Recognition of a Phage Membrane Lipoprotein by a Nanobody

A binder for this site must solve a mixed chemical problem. The target is a membrane lipoprotein from the bacteriophage Vapseptimavirus VAP7, shown here perhaps as a single domain. Its site is built mostly from helices, where the nonpolar side chains V90, L120 and F124 lie among charged or polar ones: R86, H91, E92, H117, R127 and R128. Nearby loops add G93, E95 and Y144. A binder therefore has to cover greasy patches while satisfying polar groups close by.

The binder is a nanobody, which reaches the target mainly through three loops, CDR1, CDR2 and CDR3. Residues are numbered sequentially along each chain as shown. Structures and outcomes alike are computed, not measured: a structure prediction model supplies the complexes, and each effect comes from comparing their interface scores. Each trial alters the template, the best design so far.

Target sequence: MKRFILLVTALLASSSYATTDCETVFGHDQLVTMQKAYDYGKPYGLEYSLAAITWKESSAGRHNVRIETFKNTTKVGYSPFHILLRTAMVHEGCETKRCASDIANKLMTNFDYAASHAVLVLQFWQRRHNNNWMKTWQGYNDGYQNSQDGRNYALNIKYKIAYLKQCVRLK

Starting binder sequence: QVQLQESGGGLVQPGGSLRLSCAASGDIFFIASMGWYRQSPGKQRELVATISALGGTSHVYSVKGRFTISRENAKNAWYLQMNSLKPEDTGVYYCHAYRLDFLQSWGQGTQVTVSS

Trial 1. The replacements are A to V at position 32 in CDR1 and T to V at position 50 in CDR2. In the template, the binder's A32 packs against the target's V90 and H91, while T50 only grazes E92 and G93. Interface score for the pair against the target: likely far worse than that of the template, which stays unchanged. The model gives no trustworthy placement for either valine. Added bulk at position 32 may be poorly tolerated, but the two changes cannot be separated.

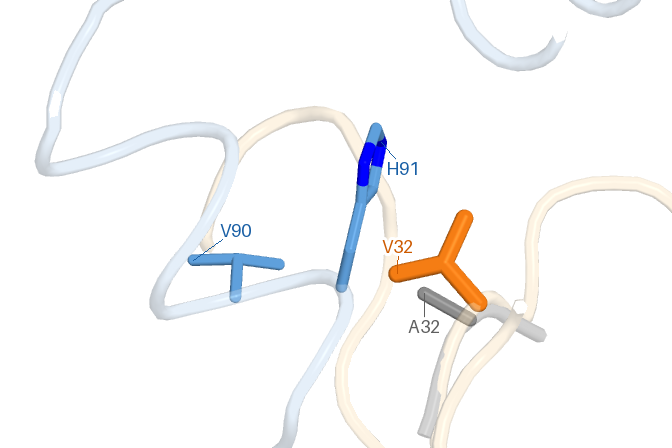
A to V at position 32, with the target's V90 and H91; the old side chain is gray, the new one orange and the target's residues blue. Dashes in these pictures mark polar contacts in a single prediction; some don't hold up in repeat predictions, and the text doesn't count them.

Trial 2. The replacements are F to S at position 29 and S to I at position 33, both in CDR1. F29 lies against the target's R127, and the side chain of S33 hydrogen-bonds to the backbone of V90 and G93. Together the replacements likely disfavor complex formation, and strongly; the template is kept. Neither new residue has a reliably predicted position. Isoleucine cannot form the serine's hydrogen bonds, a plausible part of the loss, though the serine at 29 may share in it.

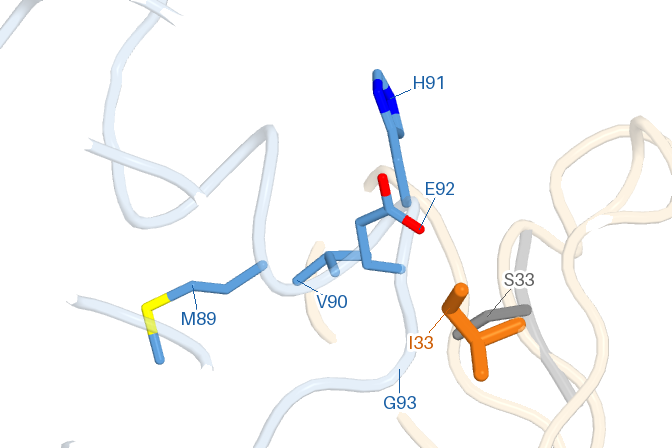
S to I at position 33, laid onto the earlier design's pose, near the target's V90, H91 and G93.

Trial 3. The replacement is L to T at position 54 in CDR2. L54 nestles among the target's Y113, S116, H117 and L120. Entry note: the L to T variant of this binder is predicted to bind the target much less tightly than the template, which carries on as before. No dependable contacts can be read for T54. Threonine is smaller and more polar than leucine, so it probably covers this partly greasy surface less well.

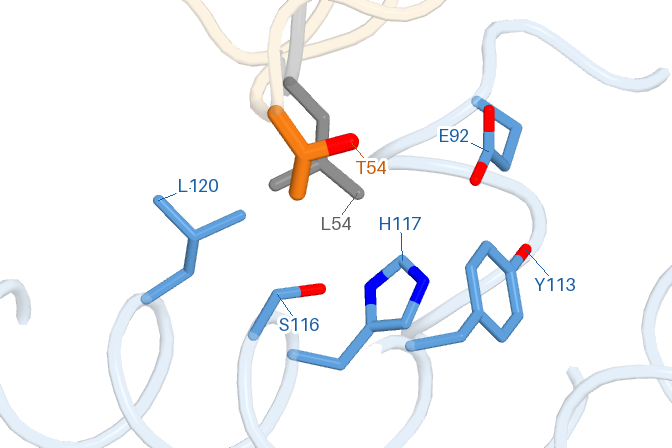
L to T at position 54, beside the target's Y113, S116, H117 and L120.

Trial 4. The replacement is S to L at position 52 in CDR2. S52 touches the target's E92 and hydrogen-bonds to it. The S to L variant is predicted to show far weaker binding than the template, which is retained. The model does not settle on a believable arrangement for L52. Leucine offers no hydrogen bond to the charged glutamate, which may explain the result.

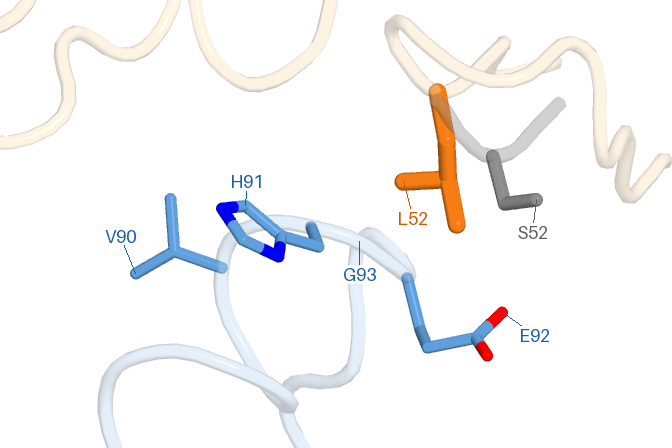
S to L at position 52, with the target's H91, E92 and G93.

Trial 5. The replacement is R to G at position 99 in CDR3. R99 makes only marginal contact with the target's V90. Predicted call: R to G greatly reduces binding, and the template stands. G99 keeps the same marginal contact, so the contacts do not explain so large a loss. The replacement does remove a long, positively charged side chain, whose role remains unclear.

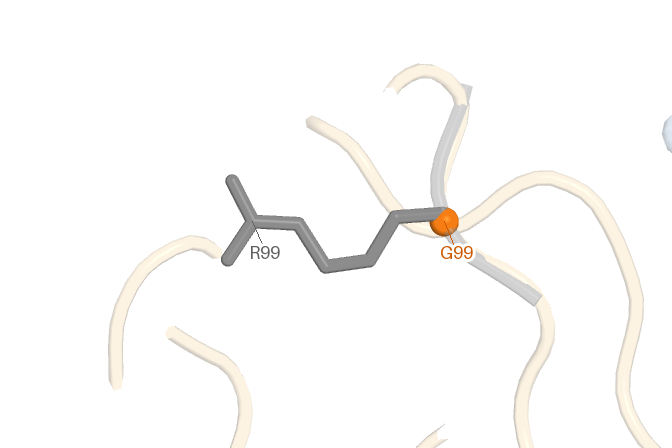
R to G at position 99, where no target residue is close enough to be drawn.

Trial 6. The replacement is S to Y at position 33 in CDR1. As before, S33 uses its side chain to hydrogen-bond to the backbone of the target's V90 and G93. Interface score for S to Y against the target: likely far worse than that of the template, which is unchanged. Y33 has no well-defined predicted contacts. Tyrosine also carries a hydroxyl, but it is much larger, and its size is the likelier obstacle.

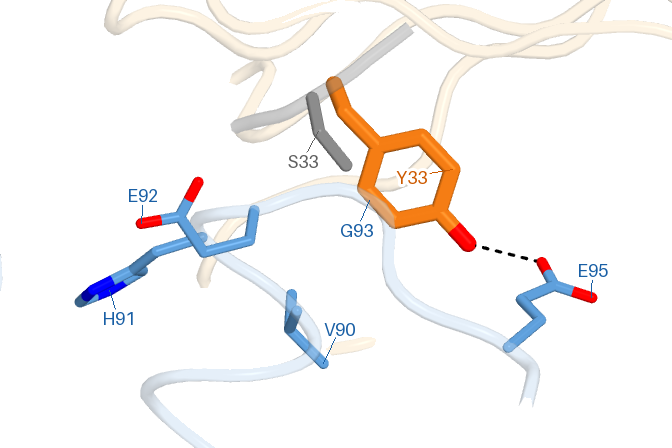
S to Y at position 33, near the target's V90, G93 and E95.

Trial 7. The replacement is Y to W at position 98 in CDR3. Y98 packs against the target's V90, G93 and E95, and also hydrogen-bonds to E95. Y to W likely favors complex formation, a plain gain, and W98 enters the template. The tryptophan keeps all of these contacts, including the hydrogen bond, while the binder's F102 loses its packing on the target's T87. The larger aromatic surface may be what helps.

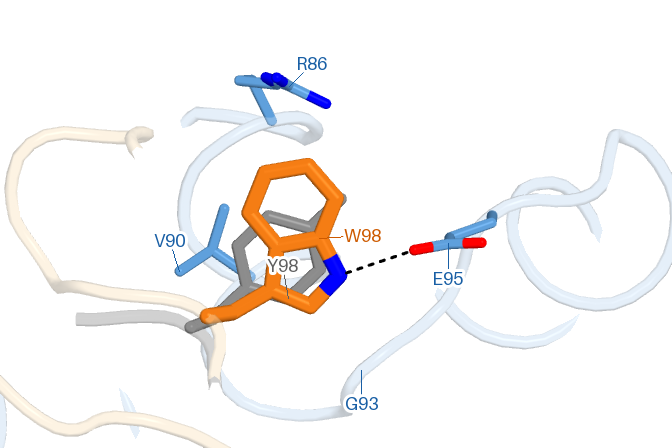
Y to W at position 98, with the target's R86, V90, G93 and E95.

Trial 8. The replacement is S to T at position 33 in CDR1, tested alongside W98. S33 still hydrogen-bonds to the backbone of the target's V90 and G93. Entry note: the S to T variant of this binder is predicted to bind the target far less tightly than the template, which is kept. T33 cannot be placed with confidence. Threonine retains the hydroxyl and adds only a methyl group, so even that small increase in size may be too much.

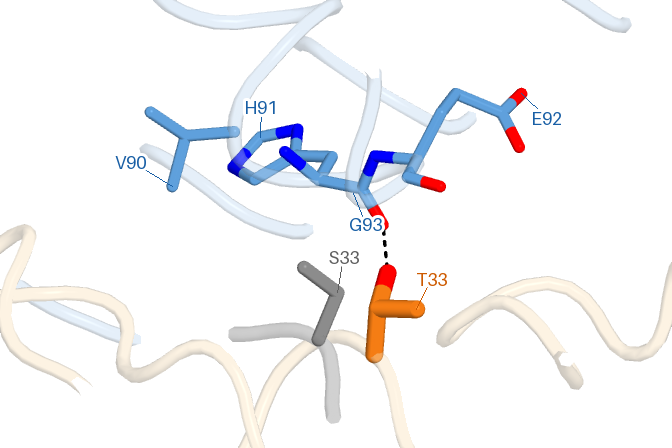
S to T at position 33, beside the target's V90, H91 and G93.

Trial 9. The replacement is R to T at position 99 in CDR3. R99 again only skims the target's V90. The R to T variant is expected to show much weaker binding than the template, which remains as it was. The predicted pose of T99 is too uncertain to interpret. Like glycine in trial 5, threonine lacks arginine's length and positive charge, but the slight original contact does not show why these would matter.

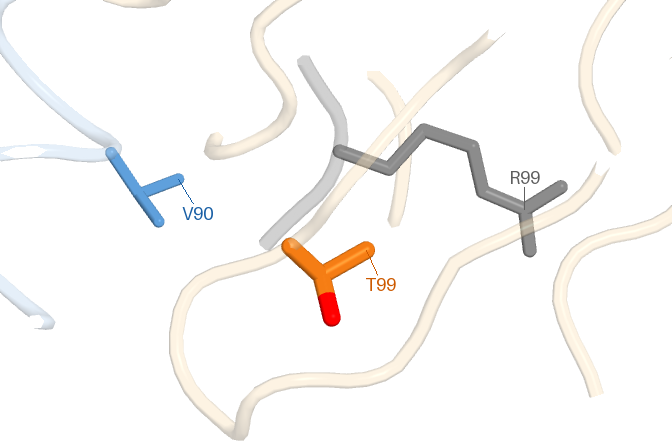
R to T at position 99, with the target's V90.

Trial 10. The replacement is S to G at position 33 in CDR1. The residue removed is the same serine, hydrogen-bonded to the backbone of the target's V90 and G93. Predicted call: S to G reduces binding by a wide margin, and the template is unchanged. No firm contacts emerge for G33. Glycine is small enough but has no side chain to form the hydrogen bonds, which likely accounts for at least some of the loss.

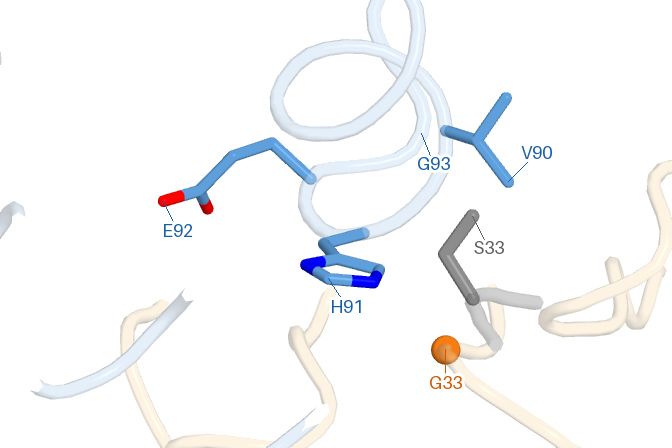
S to G at position 33, near the target's V90, H91, E92 and G93.

Trial 11. The replacement is S to R at position 33 in CDR1. The contacts at stake are once more the hydrogen bonds to the backbone of the target's V90 and G93. Interface score for S to R against the target: likely far worse than that of the template, which carries forward unaltered. R33 is left without a credible predicted position. Arginine can form hydrogen bonds, but it is far bulkier than serine, and that probably counts against it.

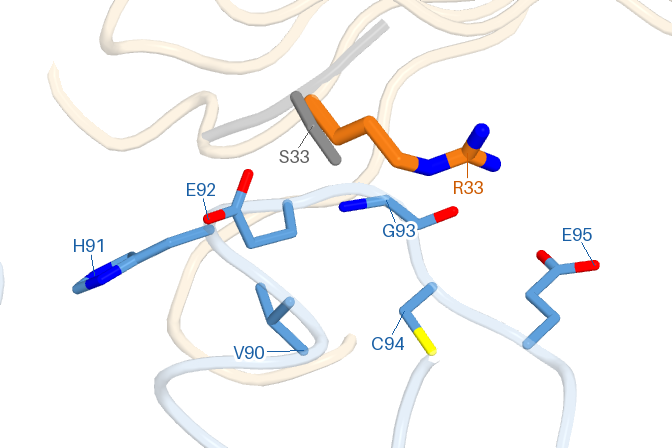
S to R at position 33, laid onto the earlier design's pose, near the target's V90, G93 and E95.

Trial 12. The replacement is L to F at position 54 in CDR2. In the present template, L54 packs on the target's Y113, H117 and L120. L to F likely favors complex formation, again a plain gain, and F54 joins W98 in the template. F54 packs on S116, H117 and L120, giving up Y113, while the binder's F102 regains T87. A broad aromatic ring seems to suit this partly nonpolar surface.

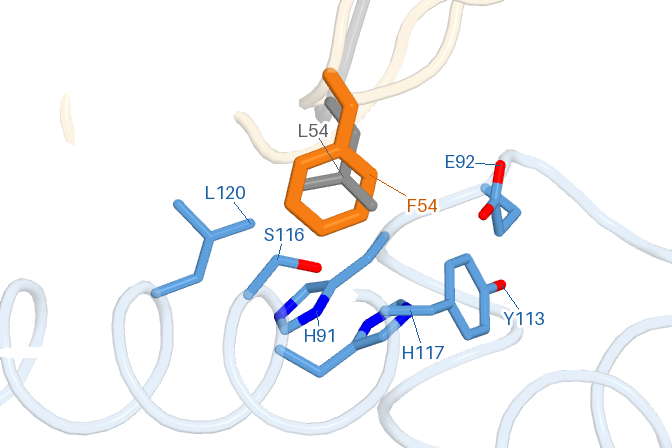
L to F at position 54, with the target's Y113, S116, H117 and L120.

Trial 13. The replacements are F to V at position 30 in CDR1 and A to L at position 53 in CDR2. F30 packs on the target's F124; A53 packs on H91 and pairs with it through a backbone-to-backbone hydrogen bond. Entry note: the variant with both replacements is predicted to bind the target less tightly than the template, which is retained. V30 still meets F124, and L53 keeps its H91 contacts while adding L120. The contacts therefore do not explain the loss; valine's smaller, non-aromatic side chain may contribute.

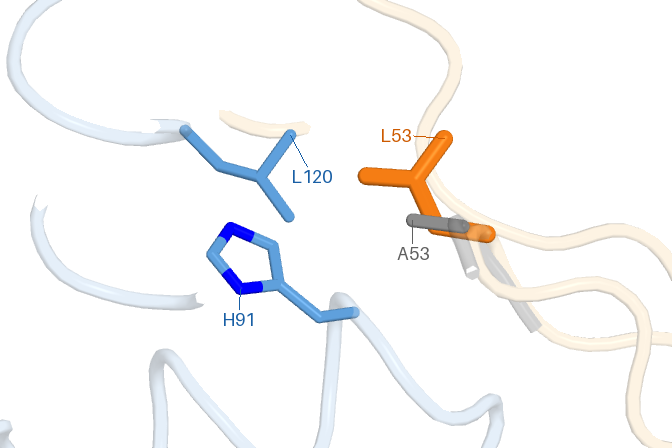
A to L at position 53, beside the target's H91 and L120.

Trial 14. The replacement is A to H at position 32 in CDR1. A32 packs on the target's V90 and H91. The A to H variant is predicted to show far weaker binding than the template, which stays in place. H32 loses both contacts and merely brushes F124, while the binder's F102 again gives up T87. Histidine is probably too large for the space alanine fills.

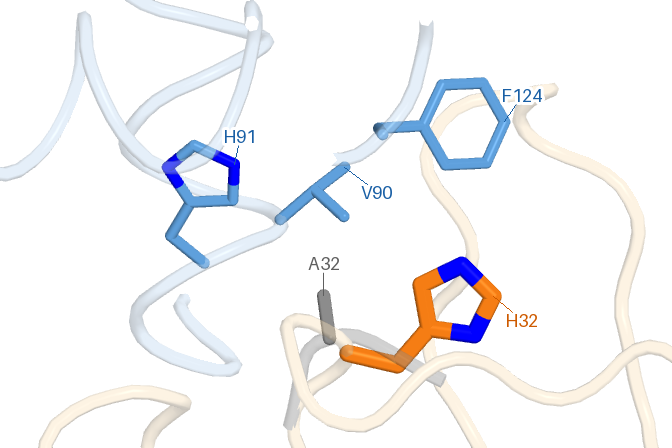
A to H at position 32, with the target's V90, H91 and F124.

Trial 15. The replacement is D to W at position 101 in CDR3. D101 packs on the target's Y144. Predicted call: D to W sharply reduces binding, and the template holds. W101 keeps Y144 and adds W125 and G143, though F102 loses T87. More contact here does not mean a better prediction; the lost negative charge or the added bulk may be to blame.

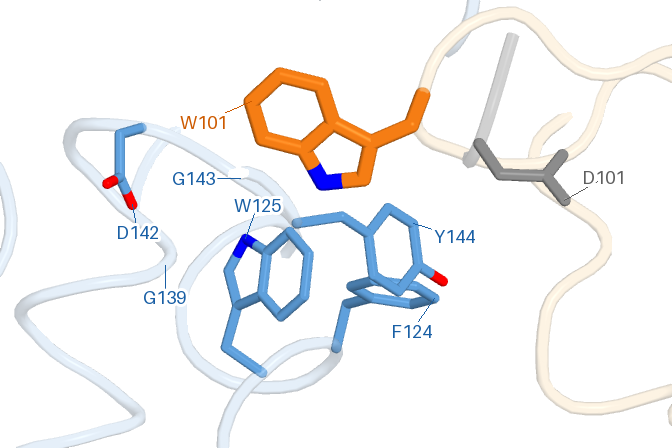
D to W at position 101, near the target's W125, G143 and Y144.

Trial 16. The replacements are F to Q at position 29 in CDR1 and L to Y at position 100 in CDR3. F29 packs on the target's F124 and R127, and L100 on F124. Interface score for the pair against the target: likely better than that of the template, so both enter it. Q29 now hydrogen-bonds to R127 through its own backbone, and Y100 reaches H91, L120 and F124, although A32 loses V90. The tyrosine's wider aromatic contact may help, but the two effects cannot be separated.

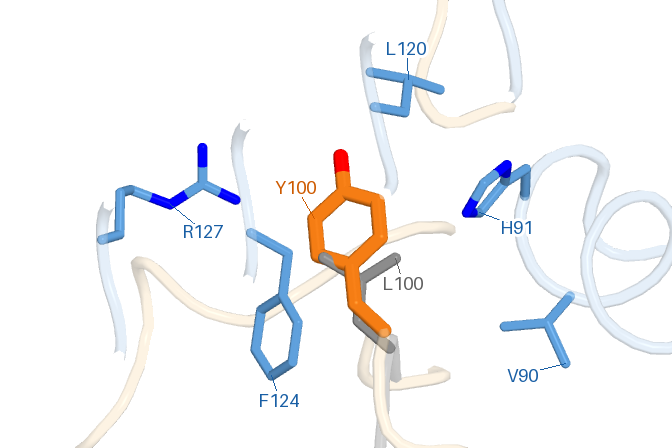
L to Y at position 100, with the target's H91, L120 and F124.

The last template is the overall best. It carries Q29, F54, W98 and Y100, and is predicted to bind far better than the starting design.

Final binder sequence: QVQLQESGGGLVQPGGSLRLSCAASGDIQFIASMGWYRQSPGKQRELVATISAFGGTSHVYSVKGRFTISRENAKNAWYLQMNSLKPEDTGVYYCHAWRYDFLQSWGQGTQVTVSS

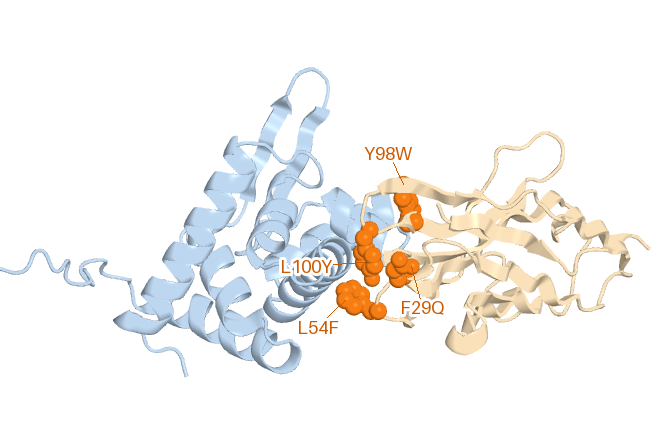
The whole final complex, with the target pale blue, the binder pale orange and the side chains that differ from the start shown as orange spheres.

What this target wants, as far as the predictions go, is aromatic surface at a few points and small, exact residues between them. At position 54, they favor phenylalanine over leucine and disfavor threonine, beside the target's H117 and L120. At position 98, they favor tryptophan over tyrosine, near V90. Tyrosine at 100 and glutamine at 29 are favored only as a pair.

Position 33 is the strictest: serine is favored over threonine, glycine, tyrosine and arginine, and over isoleucine in a paired trial. A small side chain that can hydrogen-bond to the backbone of V90 and G93 fits that pattern. Position 32 favors alanine over histidine, and probably over valine, which was tried only in a pair. Position 52 favors serine, near E92, over leucine.

The predictions also favor keeping R99 and D101, though contacts do not explain why. F30 and A53 are best left together, since their separate effects are unknown. F102, which packs on R86, T87 and V90, was never varied. Above all, the predictions advise against bulk at positions 32 and 33, and against judging a replacement by its number of contacts.